Client: Which surface of the target, a DUF3310 domain-containing protein from Hyphomicrobiales, does this nanobody cover?

Target: MSNLRRDLMFQVFLHVNRELTDFQRAMLKKIVGPDATPETIRDAVVRIGQQIKLLSDAGWKPNREPGDQVLKPNHYDRLPMEPTYFLVESGGYHWCIENAFKYLCRFPWKNGIEDLGKSSRNLLMYQAYVAGDPSWSR

Starting binder: QVQLQESGGGLVQPGGSLRLSCAASGSISSVLAVGWYRQAPGKQREPVAISHQDGVLLYAEPVKGRFTISRDNAQNKVYLQMNSLKPEDTAVYYCWLFLRKGSTSSWGQGTQVTVSS

Computed backbone of the complex, before any changes:
């Protein structure tokens, strides 16, 4: 029940960003949703690893943004509410959670499986932080 | 840049009702979302009710069933009907809109709602 004030903006984020896949929505809910806990974050790490294997075995490739040139003033992100806007306006998230959120949001359209790995890495760092591991940022 | 102006705030007794209005200086039919936030003294500003351009309405849990957001696209107005008001609804209420392009938002100046006997 923590962070009830942030829950509506997260619902808006999920709703306006219609191109988010079911996998992305499920993982985002586990890390920042109203029922997010250290346990759901651990589950997200497991499921991200499973997704990496699934996509790798299938030869899946990200669908990079068309028209990604030096100047992009008229190109739009596939997510009308950018992850940065949401994270800044909501506030109060640990830096590792914020990074994991961003990587989860962008992986299908930028660096693919590499972004999923970075997301998982940040969640592992967060788990170490919560556990009081003095080397968590490594 | 779209300017927003709220009206309709005031003092009301617990159990009472108020209707807030927000006048926009430009079209609201093309913006991604419009809505209402509130800020009580000493607290963070929080979203209350959001109307997406596709017609979906989203509400914060404390106000579900009591508050109703609506809009008039022809007149570029957004409304918040507040029923069964409680003292904890006391806050400055802000109109808000969100543009698809650039992830940008506009805010009104706010209107005070006070629920007290």
């Amino acid at each position: 029940m923590s962070n009830l004030r942030r829950d509506l903006m997260f619902q808006v984020f999920l709703h306006v960003n219609r191109e988010l896949t079911d996998f992305q929505r499920a993982m985002l809910k586990k890390i920042v949703g109203p029922d997010a806990t250290p346990e759901t974050i651990r589950d997200a790490v497991v499921r991200i690893g499973q997704q990496i294997k699934l996509l790798s075995d299938a030869g899946w490739k990200p669908n990079r943004e068309p028209g990604d040139q030096v100047l992009k003033p008229n190109h739009y992100d596939r997510l009308p509410m950018e992850p940065t806007y949401f994270l800044v306006e909501s506030g109060g998230y640990h830096w590792c959670i914020e990074n994991a959120f961003k990587y989860l949001c962008r992986f299908p359209w930028k660096n693919g499986i590499e972004d999923l790995g970075k997301s998982s890495r940040n969640l592992l760092m967060y788990q170490a932080y919560v556990a009081g591991d003095p080397s968590w940022s490594r | 840049q779209v300017q927003l102006q709220e009206s309709g705030g005031g003092l009301v007794q617990p159990g009472g009702s108020l209707r807030l209005s927000c006048a926009a200086s430009g079209s609201i039919s093309s913006v991604l979302a419009v809505g209402w936030y509130r800020q009580a003294p000493g607290k963070q500003r929080e979203p209350v009710a959001i109307s997406h351009q596709d017609g979906v309405l989203l509400y914060a849990e404390p106000v579900k069933g009591r508050f109703t957001i609506s809009r008039d696209n022809a007149q570029n107005k957004v409304y918040l009907q507040m029923n069964s008001l409680k003292p904890e609804d006391t806050a400055v209420y802000y109109c808000w809109l969100f543009l698809r392009k650039g992830s940008t938002s506009s805010w009104g100046q706010g209107t005070q709602v006070t629920v007290s006997s």

Consultant: Numbering each chain sequentially, CDR1, CDR2 and framework residues cover a target helix bearing L8, V12, H15 and V16, plus nearby R18. CDR3 covers the target's P80 to E82 loop and helical Y85. All structures and outcomes here are computed predictions, unverified by measurement.

Client: In the first round, what happens to affinity with F98->Y and R100->W?

Consultant: Predicted affinity falls. In CDR3, Y98 adds a hydrogen bond to target P80's backbone and W100 reaches target D77, but binder S103 and S105 lose their hydrogen bonds, perhaps a poor trade. The start remains the running best.

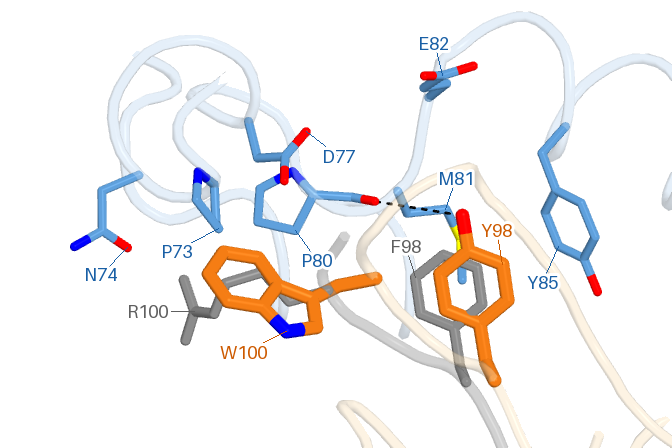
F98->Y and R100->W near target D77, P80 and Y85, with old side chains gray, new ones orange and target residues blue. Each close-up shows one of several predicted models, with close polar atoms joined by dashes; a bond that most other predictions lack is treated as absent in the text.

Client: Before I order V56->T with L57->A, do they hurt binding?

Consultant: No, they are predicted to help. In CDR2, T56 keeps valine's contact with target H15 and adds a hydrogen bond, while position 57 makes no lasting contact either way. Threonine's hydroxyl may explain the gain, though neither mutation is tested alone. Both carry forward.

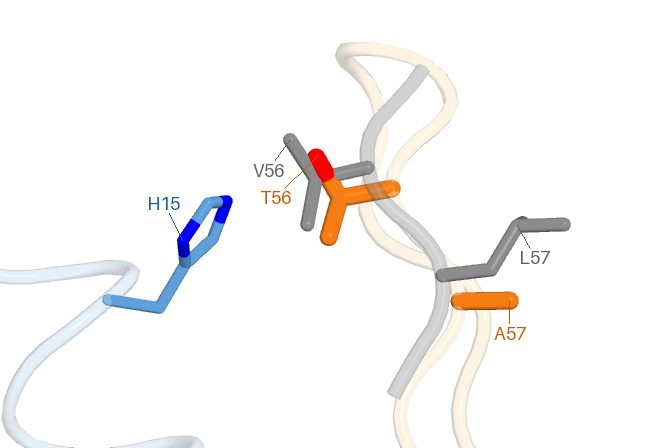
V56->T and L57->A with target H15.

Client: What is the expected affinity change for H52->Q?

Consultant: A decrease, so H52 stays. This CDR2 histidine rests against target H15 and V16, whereas glutamine reaches only H15. A flexible polar amide may suit this partly hydrophobic spot poorly.

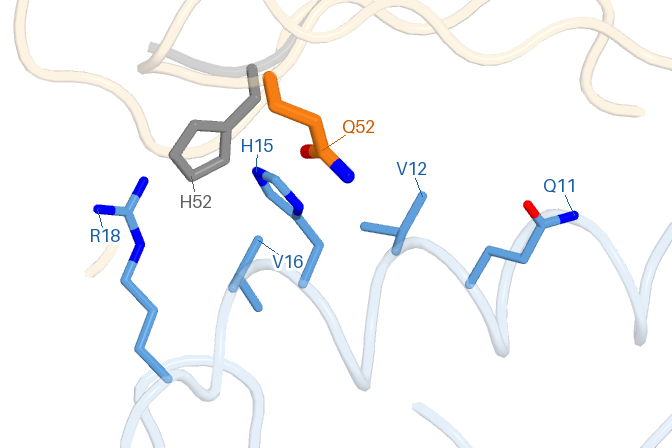
H52->Q beside target H15 and V16.

Client: How does W96->L alter the interaction?

Consultant: The modelled interaction is diminished, so W96 stays. This CDR3 tryptophan hydrogen-bonds to target Y85. Leucine, lacking a side-chain donor, only grazes it, and the binder shifts, suggesting that W96 helps set the orientation.

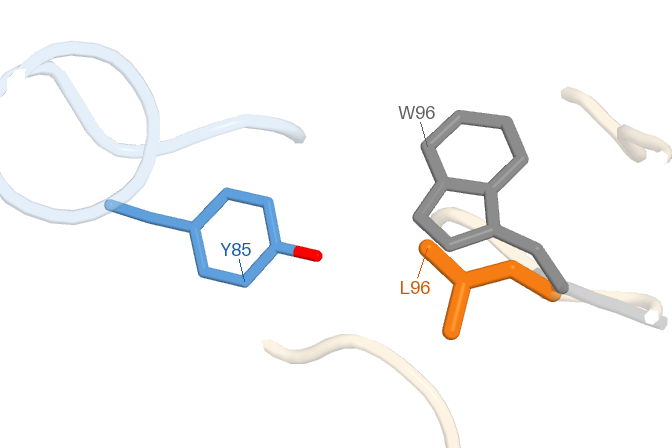
W96->L near target Y85, with the old binder laid onto the new pose.

Client: Tell me plainly whether D54->I with L58->Y helps or harms.

Consultant: It greatly harms predicted binding, and is dropped. In CDR2, D54 hydrogen-bonds to target H15 and forms a salt bridge with R18, while L58 touches target Q11 and V12. The variant has no reliable placement, so lost charge and added bulk are only possible causes.

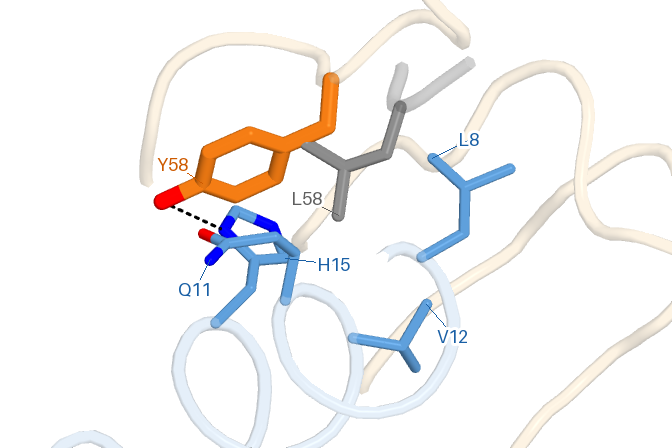
L58->Y near target L8, Q11, V12 and H15.

Client: What consequence do D54->L and F98->V have?

Consultant: Predicted binding becomes much weaker, and neither is kept. Leucine cannot pair with target R18, and valine lacks the ring that lies against target P80, M81 and Y85. Either loss could matter, but the new contacts are uncertain.

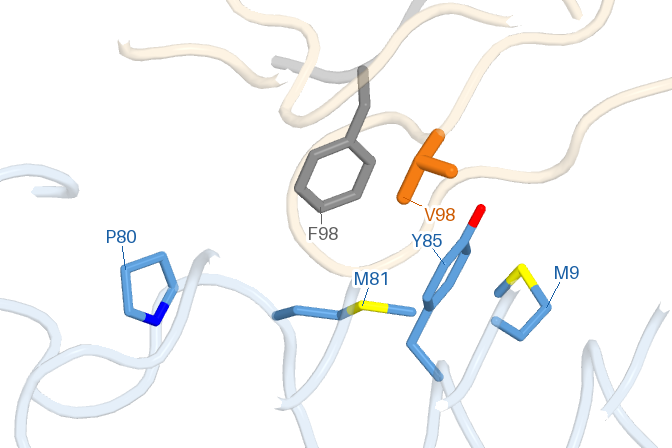
F98->V near target P80, M81 and Y85.

Client: What happens to affinity with F98->G and S103->L?

Consultant: Computed affinity falls sharply, so both are dropped. Glycine removes CDR3's F98 ring, and leucine removes the serine hydroxyl suited to bonding the backbone of target P80 and E82. That plausibly releases the loop, although no dependable complex emerges.

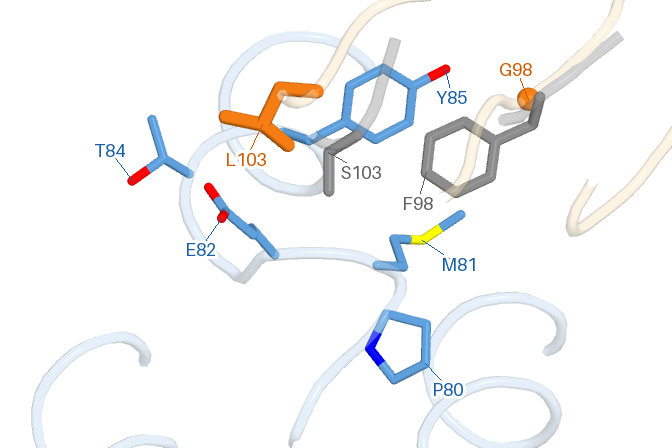
F98->G and S103->L near target P80, M81, E82 and Y85.

Client: Before I order Y59->L with F98->Q, do they hurt binding?

Consultant: Yes, predicted binding suffers badly, and the running best stands. CDR2's Y59 only brushes target L8, so replacing the well-packed F98 with a polar amide is a tempting explanation. With paired mutations and no trustworthy placement, that remains a guess.

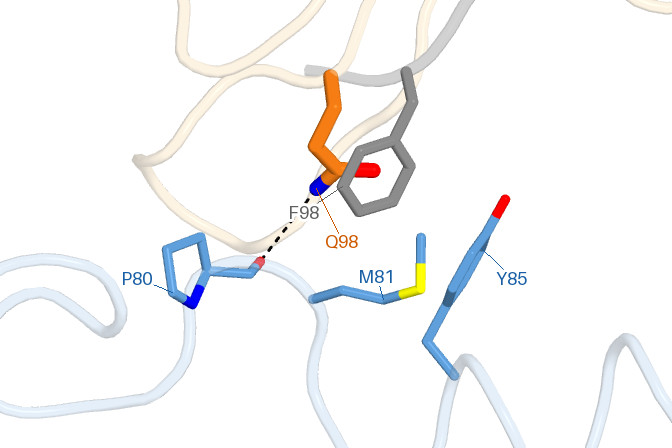
F98->Q near target P80, M81 and Y85.

Client: What is the expected affinity change for F98->Y alone?

Consultant: None to speak of, so F98 stays. Tyrosine keeps a ring against target M81 and Y85 and hydrogen-bonds to the backbone of P80 and E82. Binder S103 loses those same bonds, so one hydroxyl apparently just replaces another.

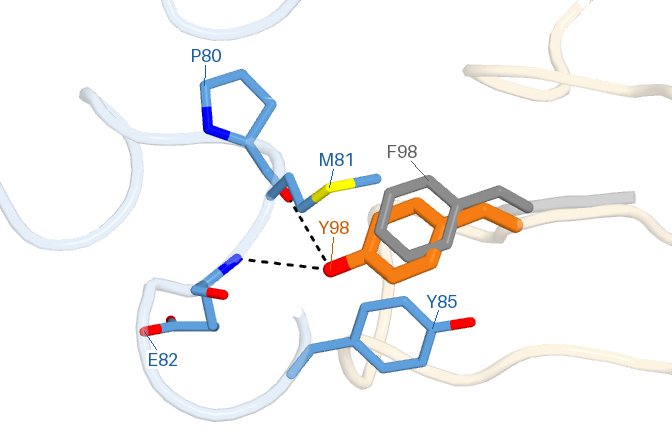
F98->Y beside target P80, M81, E82 and Y85.

Client: How does A33->L alter the interaction?

Consultant: The predicted interaction is enhanced. This CDR1 alanine has no stable contact, whereas leucine reaches target V12 and V16, although binder L32 gives up V16. The longer hydrophobic side chain probably fills space over these valines. L33 joins the running best.

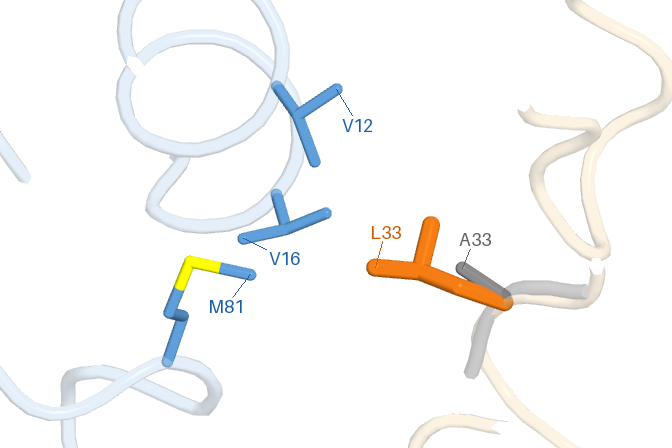
A33->L near target V12, V16 and M81.

Client: Plainly, does L58->W help or harm?

Consultant: It harms predicted binding, so L58 stays. Tryptophan keeps target Q11 and V12 and adds L8 and H15, but binder L33 loses target V12 and binder I50 loses target L8. The large ring may unsettle its neighbours' packing.

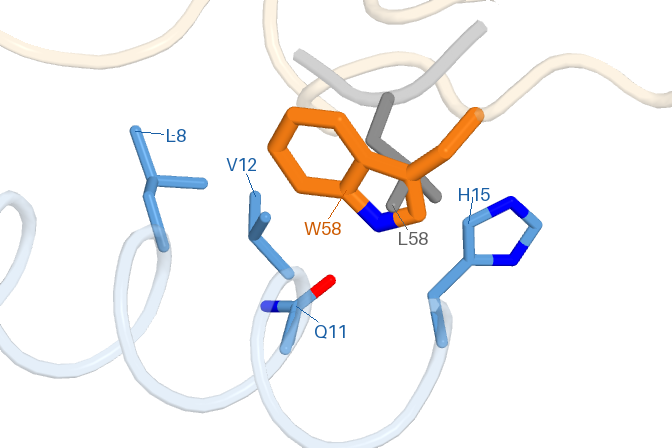
L58->W beside target L8, Q11, V12 and H15.

Client: What consequence does H52->A have?

Consultant: Essentially none for predicted binding, and H52 stays. Alanine loses target V16 and scarcely meets H15, but binder L32 picks up V16 and binder T56 hydrogen-bonds to H15, perhaps compensating. The ring seems dispensable, so glutamine's earlier penalty may reflect its own poor fit.

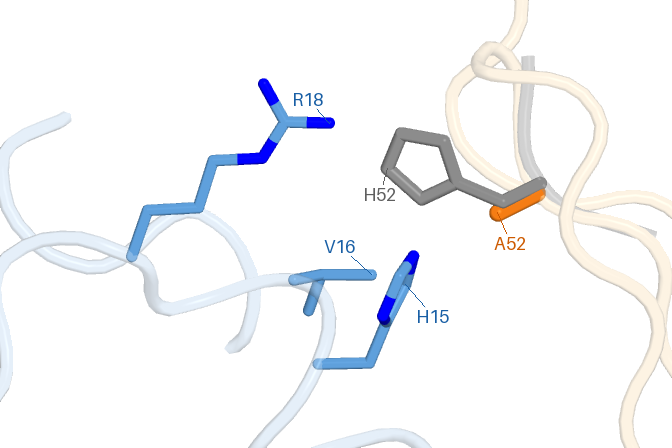
H52->A near target H15, V16 and R18.

Client: What happens to affinity with Q53->K?

Consultant: Predicted affinity holds steady, and Q53 remains. Neither side chain at this CDR2 position consistently reaches the target, probably leaving the new charge without a partner.

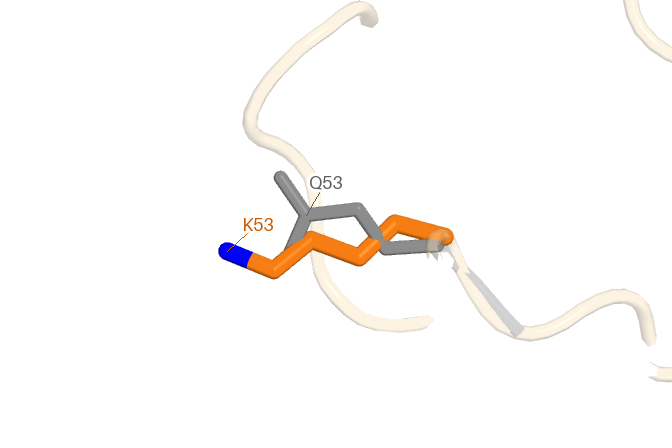
Q53->K, with no target residue close enough to draw.

Client: Before I order S105->N, does it hurt binding?

Consultant: No, it is predicted to be essentially neutral, and S105 stays. In CDR3, asparagine keeps serine's hydrogen bond to target Y85 but not its packing, and binder W96 loses its bond to Y85. That suggests the W96->L penalty involves more than a hydrogen bond.

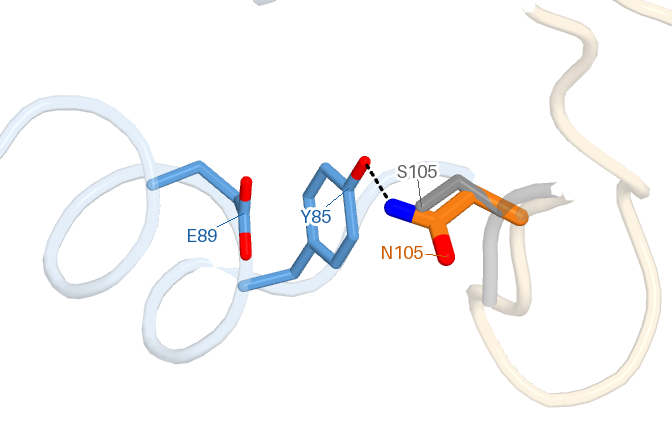
S105->N near target Y85 and E89.

Client: What is the expected affinity change for I50->Q with S105->A?

Consultant: A large decrease, so neither carries forward. CDR2's I50 sits against hydrophobic target L8 and V12, where glutamine seems ill suited, and alanine lacks serine's hydroxyl for target Y85. The variant cannot be placed confidently, and either mutation could be responsible.

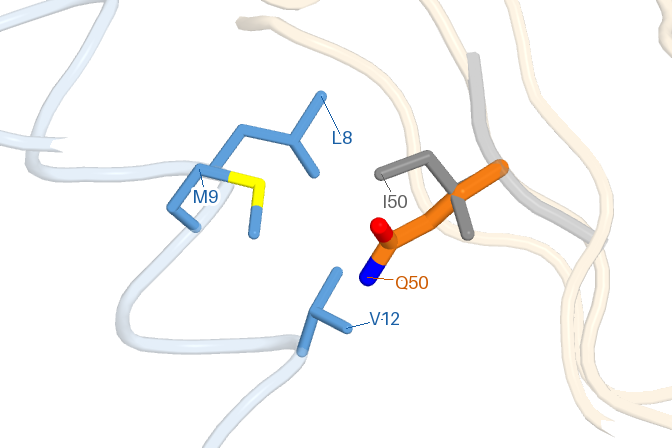
I50->Q near target L8, M9 and V12, with the variant laid onto the earlier design's pose.

Client: How do L58->P and G102->L alter the interaction?

Consultant: The modelled interaction is diminished, and both are dropped. Proline touches target L8 in place of Q11 and V12, while CDR3 position 102 has no persistent contact before or after. Lost packing could explain it, as could altered backbone flexibility at either site.

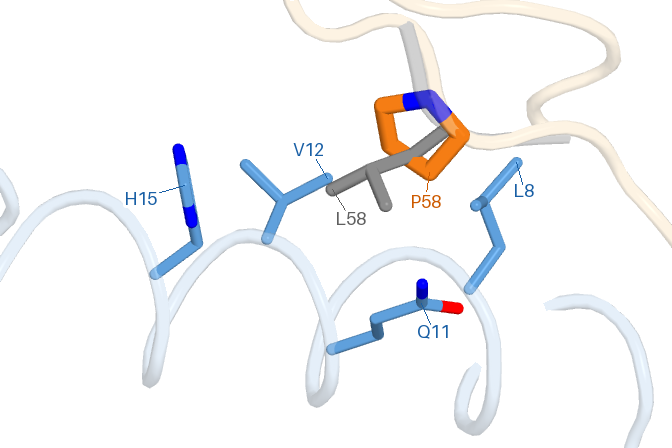
L58->P near target L8, Q11 and V12.

Client: Plainly, does F98->M with S105->G help or harm?

Consultant: It severely harms predicted binding, and is dropped. Methionine keeps target M81 and Y85 but loses P80, and glycine loses Y85. Binder W96 and S103 also lose their hydrogen bonds. CDR3's hold apparently loosens, despite a new salt bridge from binder K101 to target D77.

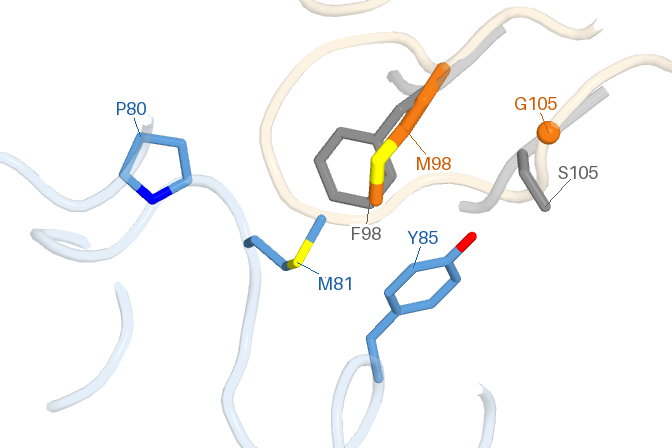
F98->M and S105->G near target P80, M81 and Y85.

Client: Which design comes out best overall?

Consultant: The one carrying V56->T, L57->A and A33->L, predicted to bind far better than the start, with a confidently modelled interface.

Final binder: QVQLQESGGGLVQPGGSLRLSCAASGSISSVLLVGWYRQAPGKQREPVAISHQDGTALYAEPVKGRFTISRDNAQNKVYLQMNSLKPEDTAVYYCWLFLRKGSTSSWGQGTQVTVSS

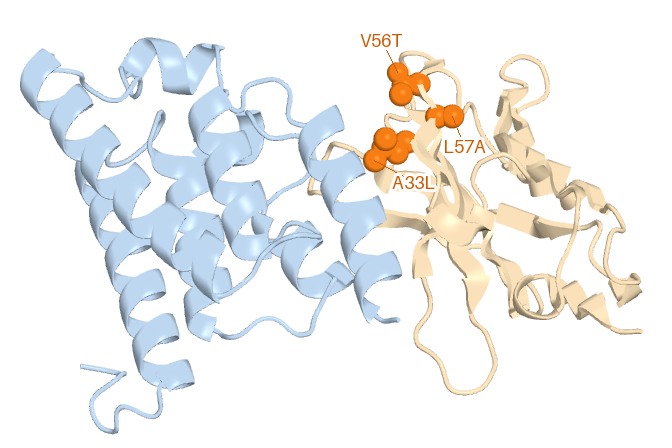
The whole final complex, with the target pale blue, the binder pale orange and side chains differing from the start as orange spheres.

Client: What does this target want from a binder?

Consultant: Along the target helix, the predictions favor medium-sized hydrophobic side chains: binder L33, I50 and L58 around target V12. Toward its end they favor polar partners, with binder T56 at target H15 and binder D54 pairing with target R18. The evidence for binder positions 50, 54 and 56 comes only from paired mutations.

At the target's P80 to Y85 patch, they favor tryptophan at binder position 96, phenylalanine or tyrosine at 98, and small hydrogen-bonding side chains at 103 and 105, though 103 is never changed alone.

They disfavor glutamine at binder position 52, tryptophan at 58, leucine at 96, and every pair tried that removes D54's charge or the aromatic ring at 98. Extra contacts alone are not enough, since a side chain that gains them may cost its neighbours theirs.